Recognition of an Lrp/AsnC family regulator by a nanobody

A tyrosine on one of the target's strands lies where the three binding loops of the starting nanobody, CDR1, CDR2 and CDR3, converge. The target is an Lrp/AsnC family transcriptional regulator, or possibly one domain of it. Every structure and binding outcome described here comes from computational prediction, and none has been measured.

Target sequence: MADEITEFEAKLLKWLVKSDFHIQPWSTKDAAKAFKVSEDEVYDAVAALTKKAPEQIQIFYKDGNVHIAADK

Starting nanobody: EVQLVESGGGLVQPGRSLTLSCAASGFDFRFSPMGWYRQAPGKQRELVAAIFLAMERYADSVKGRFTISRDNAKNSIYLQMNSLRPEDTALYYCAKLTDYLPGSVTVETVDYWGQGTQVTVSS

Modelled complex:
């Protein structure tokens, strides 16, 4: 069975949908602060979402910055 | 200062395996795209594999035989090379990329190169 997204991964995805990180650079520190979790937890959730929700999240790296586009 | 240090190259017989390692320092490793490139004598340097987060890409010539992986605790990426062939003979480079975009990851997207580690596959 494909892994289900966790409660935190779901919250992060919803937050990403409202965000403009496809334009503005991603900050792991800011996300960790916003959710009161560690940067490692943020990394793990973002990485997991690229596999668990590939139709809803696209992550790319351009000019030294991470960009995340999330869709409904 | 960005540093990329490759190791694990050597001389092996066809059909055998090798694991290359690259230790990275001087940048935010977890959210940086990384890759392995190779250059055979008389050829252009080419992408072998790239990794960003949990996303992996491979050159068609190595799919199913090579696996890229990362260990964030050790700031390292690896290339597991199985079923080696003479045409895999090349100088293998670790690279930190400037871009990881849909479609392509090329030599032009490399920010920093390691020194290279030689892999020779010969009978």
């Amino acid at each position: 069975m494909a892994d289900e997204i966790t409660e935190f991964e779901a919250k992060l995805l919803k937050w990403l949908v409202k965000s403009d990180f496809h334009i503005q650079p991603w900050s792991t520190k800011d996300a960790a602060k916003a959710f009161k979790v560690s940067e490692d937890e943020v990394y793990d959730a973002v990485a997991a979402l690229t596999k668990k929700a590939p139709e809803q999240i696209q992550i790319f790296y351009k000019d030294g910055n991470v960009h995340i586009a999330a869709d409904k | 200062e960005v540093q990329l240090v490759e190791s694990g190259g050597g001389l092996v017989q066809p059909g055998r395996s090798l694991t290359l390692s690259c230790a990275a320092s001087g940048f935010d490793f977890r959210f940086s795209p990384m890759g392995w490139y190779r250059q055979a004598p008389g050829k252009q340097r080419e992408l072998v594999a790239a990794i960003f987060l949990a996303m992996e890409r491979y050159a068609d010539s190595v799919k199913g035989r090579f696996t890229i992986s990362r260990d964030n605790a050790k700031n390292s990426i690896y290339l597991q090379m199985n079923s080696l062939r003479p045409e895999d003979t090349a100088l293998y480079y670790c690279a930190k990329l400037t871009d990881y975009l849909p479609g392509s990851v090329t030599v032009e997207t490399v920010d920093y190169w390691g020194q290279g580690t030689q892999v020779t596959v010969s009978s």

Residues are numbered sequentially along each chain, without an antibody numbering scheme. The tyrosine is target Y61, which meets binder P33 and F52 and forms a backbone hydrogen bond with binder Y100. On the helical part of the site, target Y43 touches binder R30, F31, L53 and N72, while target E39 and D40 form salt bridges with binder R30. Each variant carries edits to the binder and is compared with the baseline, the best design up to that point.

1. L to I at position 53 and L to F at position 97 together give a variant that ranks better than the starting design. In CDR2, the branched isoleucine rests against target Y43, A47 and I59, as the leucine does. In CDR3, either residue at position 97 only grazes target Y61. These unchanged contacts do not explain the gain, and neither edit can be credited alone. Both enter the baseline.

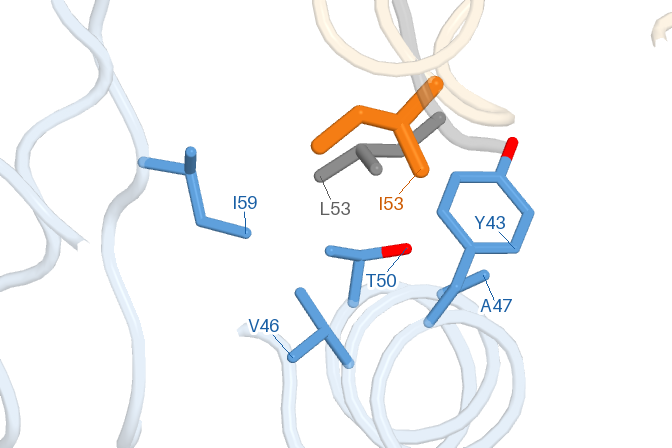
The L to I edit at position 53, with the old side chain in gray, the new one in orange, and target Y43, V46, A47, T50 and I59 in blue. Dashes in these pictures mark polar contacts in a single prediction; a bond that most other predictions lack is treated as absent in the text.

2. With R to Y at position 30, in CDR1, the design ranks worse. The baseline arginine lies against target Y43 and forms a salt bridge with D40. Tyrosine touches target T28, E39, D40 and Y43 and hydrogen-bonds to D40, but offers this acidic patch no opposing charge. Binder I53 and N72 also lose their contacts with target Y43, and binder M55 leaves target T50. These losses probably outweigh the ring's broader reach, and R30 stays.

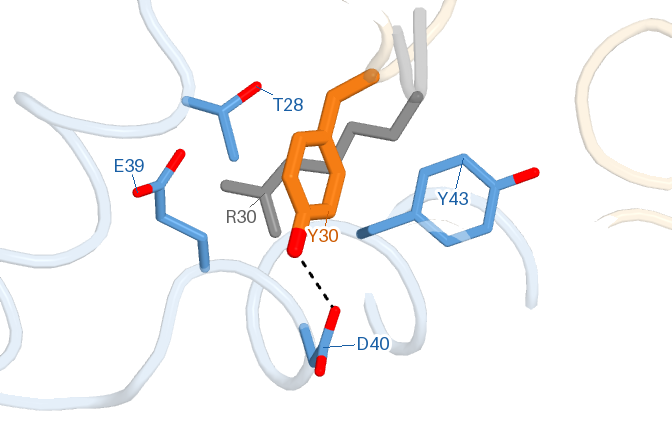
The R to Y edit at position 30 beside target T28, E39, D40 and Y43, with the old binder superimposed on the new pose.

3. Y to N at position 100, in CDR3, ranks far worse. The backbone of the tyrosine pairs with that of target Y61, whereas the asparagine variant cannot be placed reliably on the target. Asparagine has the same backbone groups, so that bond alone does not explain the result. The aromatic side chain may help hold the loop in shape. The baseline keeps Y100.

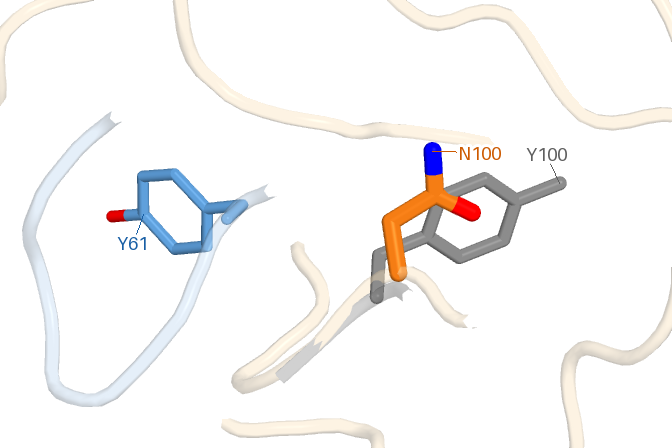
The Y to N edit at position 100, shown with target Y61.

4. The variant carrying L to Y at position 101 ranks better. Both side chains lie against target F60, and with tyrosine present the neighbouring binder P102 also reaches target I59. A flat aromatic ring may suit the target's phenylalanine better than leucine does, settling CDR3 along the strand. Y101 is carried forward.

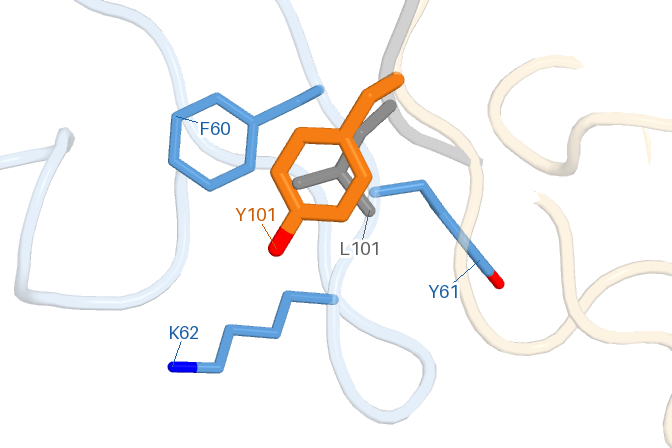
The L to Y edit at position 101, near target F60, Y61 and K62.

5. Combining T to R at position 98 with Y to P at position 100 makes the design rank far worse. In the baseline, backbone hydrogen bonds join binder T98 to target D63 and G64, and binder Y100 to target Y61. The variant yields no dependable model of the complex. Proline lacks an amide hydrogen and restricts the backbone, so it could disturb this pairing, although the long, charged arginine may also contribute. Neither edit is kept.

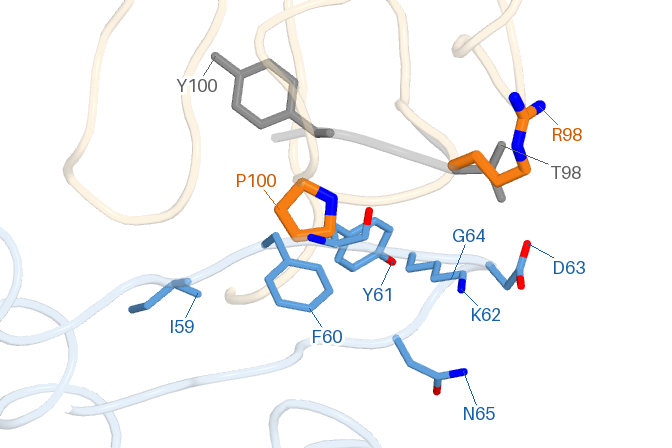
The edits T to R at position 98 and Y to P at position 100, with the variant placed on the earlier design's pose beside target I59 through N65.

6. M to N at position 55, in CDR2, ranks worse. Methionine leans on T50 in a target helix, while asparagine finds no lasting partner on the target. The shorter, polar side chain probably lacks the reach and nonpolar surface that this contact requires. M55 remains.

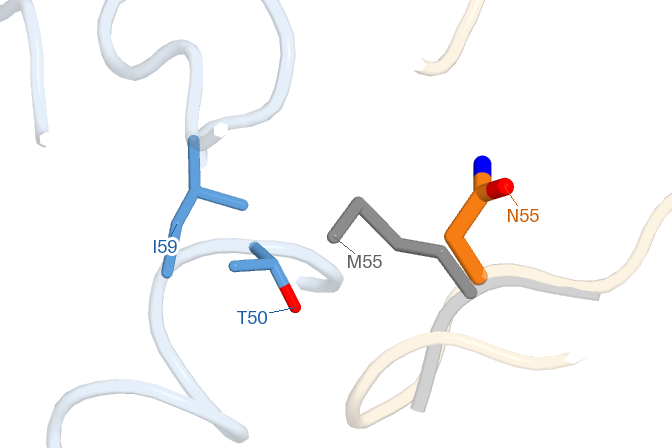
The M to N edit at position 55, with target T50 and I59.

7. After Y to F at position 100, the design ranks worse. The backbone bond to target Y61 survives removal of the hydroxyl. Elsewhere, however, binder T98 loses its bond to target G64, binder D99 its bond to the backbone of target D63, and binder M55 its contact with target T50. Since asparagine fares worse still, both ring and hydroxyl may support the loop's arrangement, though no direct target contact shows how. The baseline is unchanged.

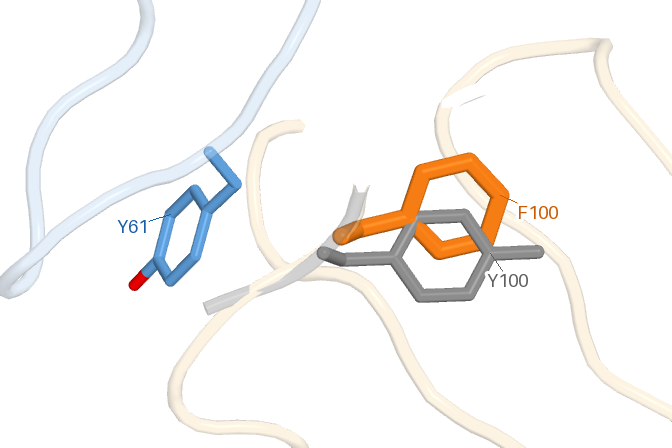
The Y to F edit at position 100, next to target Y61.

8. A variant with P to A at position 33 and Y to G at position 101 ranks far worse. In CDR1, alanine preserves the contact with target Y61. Glycine, however, scarcely reaches target F60, and binder P102 parts from target I59 and F60. New contacts from binder D99 to target K62 and from binder V105 to target F60 do not compensate. Loss of the ring is a plausible cause, but both edits also add flexibility, and their effects cannot be separated. Both are dropped.

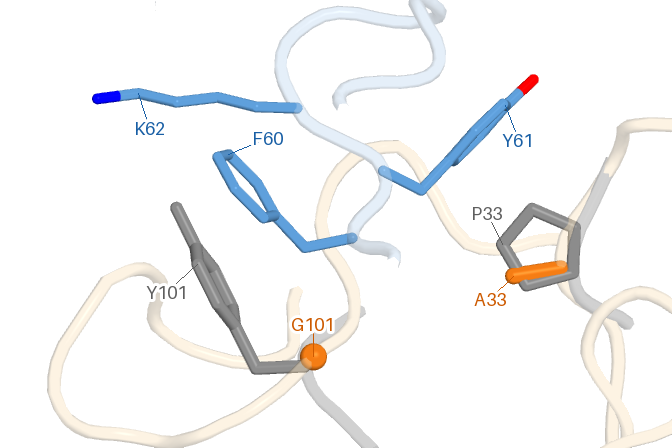
The edits P to A at position 33 and Y to G at position 101, around target F60, Y61 and K62.

9. F to V at position 52, in CDR2, ranks far worse. Phenylalanine spans target I59, F60, Y61 and V66, a hydrophobic surface on the strands, of which valine reaches only Y61. Binder F31 and Y100 gain contacts with target Y61, and binder T98 gains a hydrogen bond to target G64, but the small side chain probably leaves too much of that surface uncovered. F52 is retained.

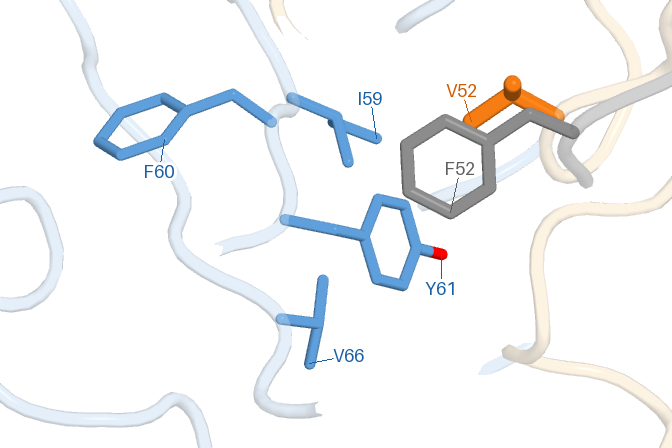
The F to V edit at position 52, facing target I59, F60, Y61 and V66.

10. With F to M at position 31 and F to T at position 97, the ranking stays about the same. Methionine keeps the contacts with target Y43 and V66 but gives up W26 and T28, while position 97 still just brushes target Y61. Binder T98 and D99 lose their hydrogen bonds to the target loop at D63 and G64. In exchange, backbone hydrogen bonds link binder R30 to target Y43 and binder A54 to target K51, and binder M55 meets target I59. Gains and losses may cancel, and neither edit is adopted.

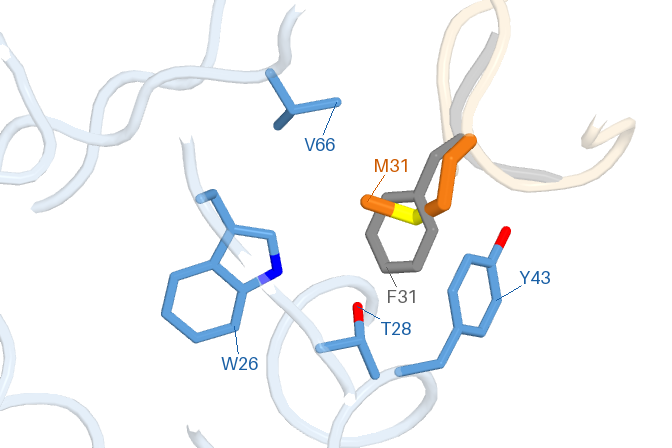
The F to M edit at position 31, among target W26, T28, Y43 and V66.

11. The design ranks far worse with P to M at position 33. Proline sits against target Y61, but with methionine the binder's placement becomes uncertain, so no new contacts can be assigned. The longer side chain may crowd the target's tyrosine, or CDR1 may depend on proline's rigidity. P33 stays in the baseline.

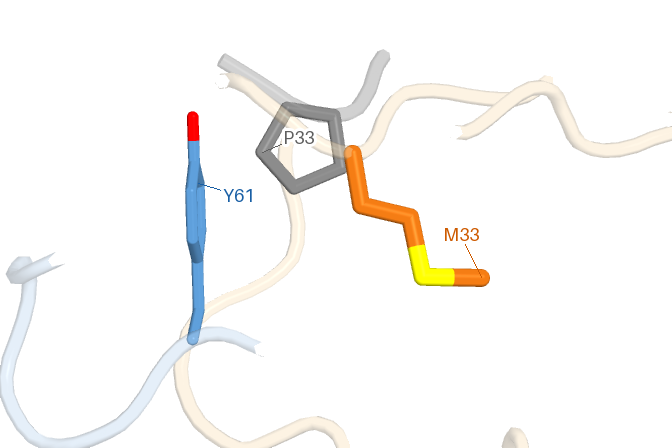
The P to M edit at position 33, beside target Y61.

12. F to Y at position 52 produces a variant that ranks far worse. The ring still touches target I59, F60 and Y61, and tyrosine adds a hydrogen bond to the backbone of F60, but contact with target V66 disappears. Accommodating a hydroxyl on this nonpolar surface may displace the ring and cost more in lost hydration than the bond returns. The edit is discarded.

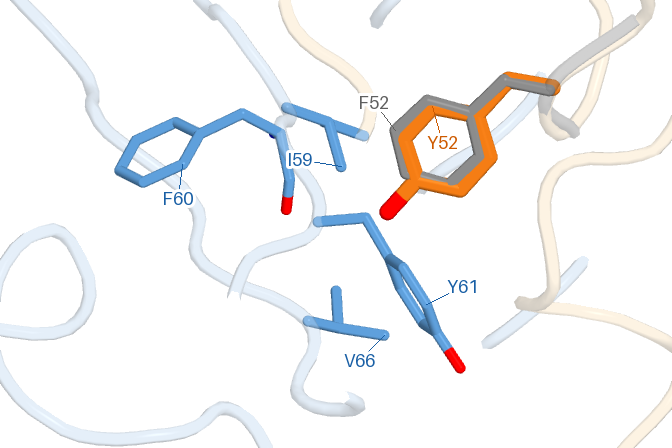
The F to Y edit at position 52, with target I59, F60, Y61 and V66.

13. T to N at position 98 ranks about level with the baseline. Asparagine makes the same hydrogen bonds to target D63 and G64 as threonine. These run from backbone to backbone, which probably explains why one small polar side chain can stand in for another. The baseline keeps T98.

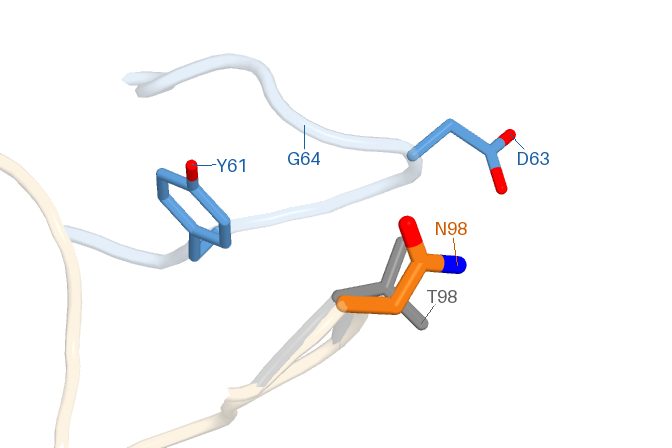
The T to N edit at position 98, near target Y61, D63 and G64.

14. The variant with F to W at position 52 ranks worse. Tryptophan covers target I59, F60, Y61 and V66, just as phenylalanine does, but surrounding contacts shift. Binder F31 trades target W26 for V46, and binder I53 and P102 lose target I59 as binder M55 gains it. The larger ring appears to fit at its neighbours' expense, though with a milder penalty than valine or tyrosine. F52 stays.

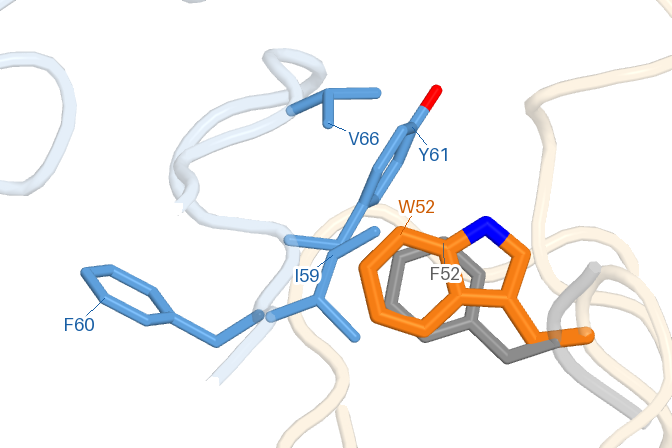
The F to W edit at position 52, shown against target I59, F60, Y61 and V66.

15. F to W at position 31 ranks far better. Tryptophan retains phenylalanine's contacts with target W26, T28, Y43 and V66, extends to V46, and hydrogen-bonds to T28. Binder M55 also picks up target I59. The indole seems to fill this largely hydrophobic recess more completely, while its NH group offers a partner for the threonine. W31 joins the baseline.

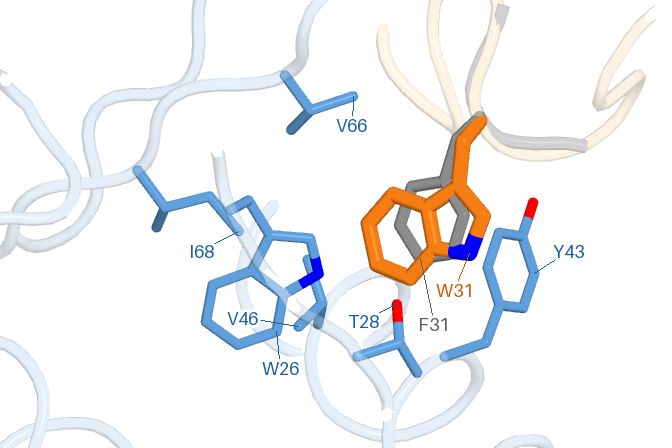
The F to W edit at position 31, among target W26, T28, Y43, V46, V66 and I68.

16. Pairing W to I at position 31 with D to H at position 99 gives a design that ranks far worse. Of tryptophan's partners, isoleucine keeps only target V66. Histidine removes the close approach of like charges between binder D99 and target D63, hydrogen-bonds to D63 and touches target K62. Bonds from binder S32 to target Y61 and from binder T98 to target G64 are lost. The emptied recess is the likelier cause, but neither edit is tested alone. The baseline takes neither.

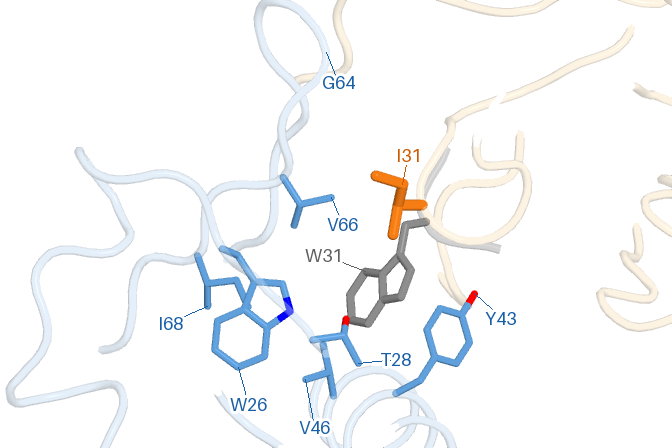
The W to I edit at position 31, with target W26, T28, Y43, V46 and V66.

17. K to H at position 96, at the base of CDR3, leaves the ranking essentially unchanged. Lysine and histidine each make only glancing contact with target Y61, so this position probably contributes little directly to the interface. K96 is kept.

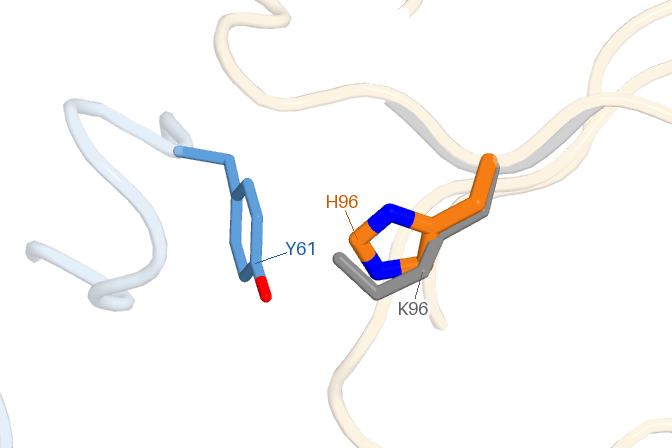
The K to H edit at position 96, shown with target Y61.

The best design overall is variant 15, which carries F to W at position 31, L to I at position 53, L to F at position 97 and L to Y at position 101. It ranks far better than the starting nanobody, and its interface is predicted with confidence.

Final nanobody: EVQLVESGGGLVQPGRSLTLSCAASGFDFRWSPMGWYRQAPGKQRELVAAIFIAMERYADSVKGRFTISRDNAKNSIYLQMNSLRPEDTALYYCAKFTDYYPGSVTVETVDYWGQGTQVTVSS

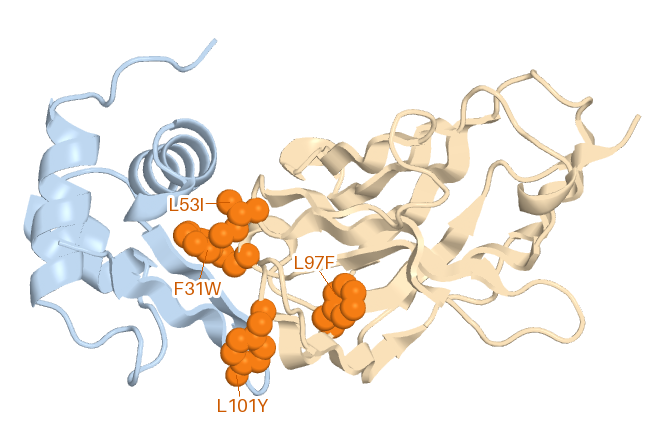
The whole final complex, with the target in pale blue, the binder in pale orange, and the side chains that differ from the start as orange spheres.

For this target, the predictions favor aromatic anchors matched to their surroundings. Binder position 31 does best with tryptophan, which fills the recess lined by target W26, Y43, V46 and V66 and bonds to T28. Binder position 52 does best with phenylalanine over target I59, F60, Y61 and V66, where smaller, larger and hydroxylated replacements all rank worse.

Along the target's strand and adjoining loop, the models favor backbone pairing from binder positions 98 and 100, with threonine or asparagine at 98 and tyrosine at 100. They also favor binder Y101 against target F60 and binder P33 against target Y61. On the helical side, the preferred arrangement has a positive charge at binder position 30 facing target D40, and nonpolar side chains at binder positions 53 and 55 reaching target A47 and T50. The predictions argue against shrinking the anchors, replacing binder Y100 or P33, or placing a short polar residue at position 55. An added hydrogen bond is also a poor trade when it comes at the cost of existing packing or a salt bridge.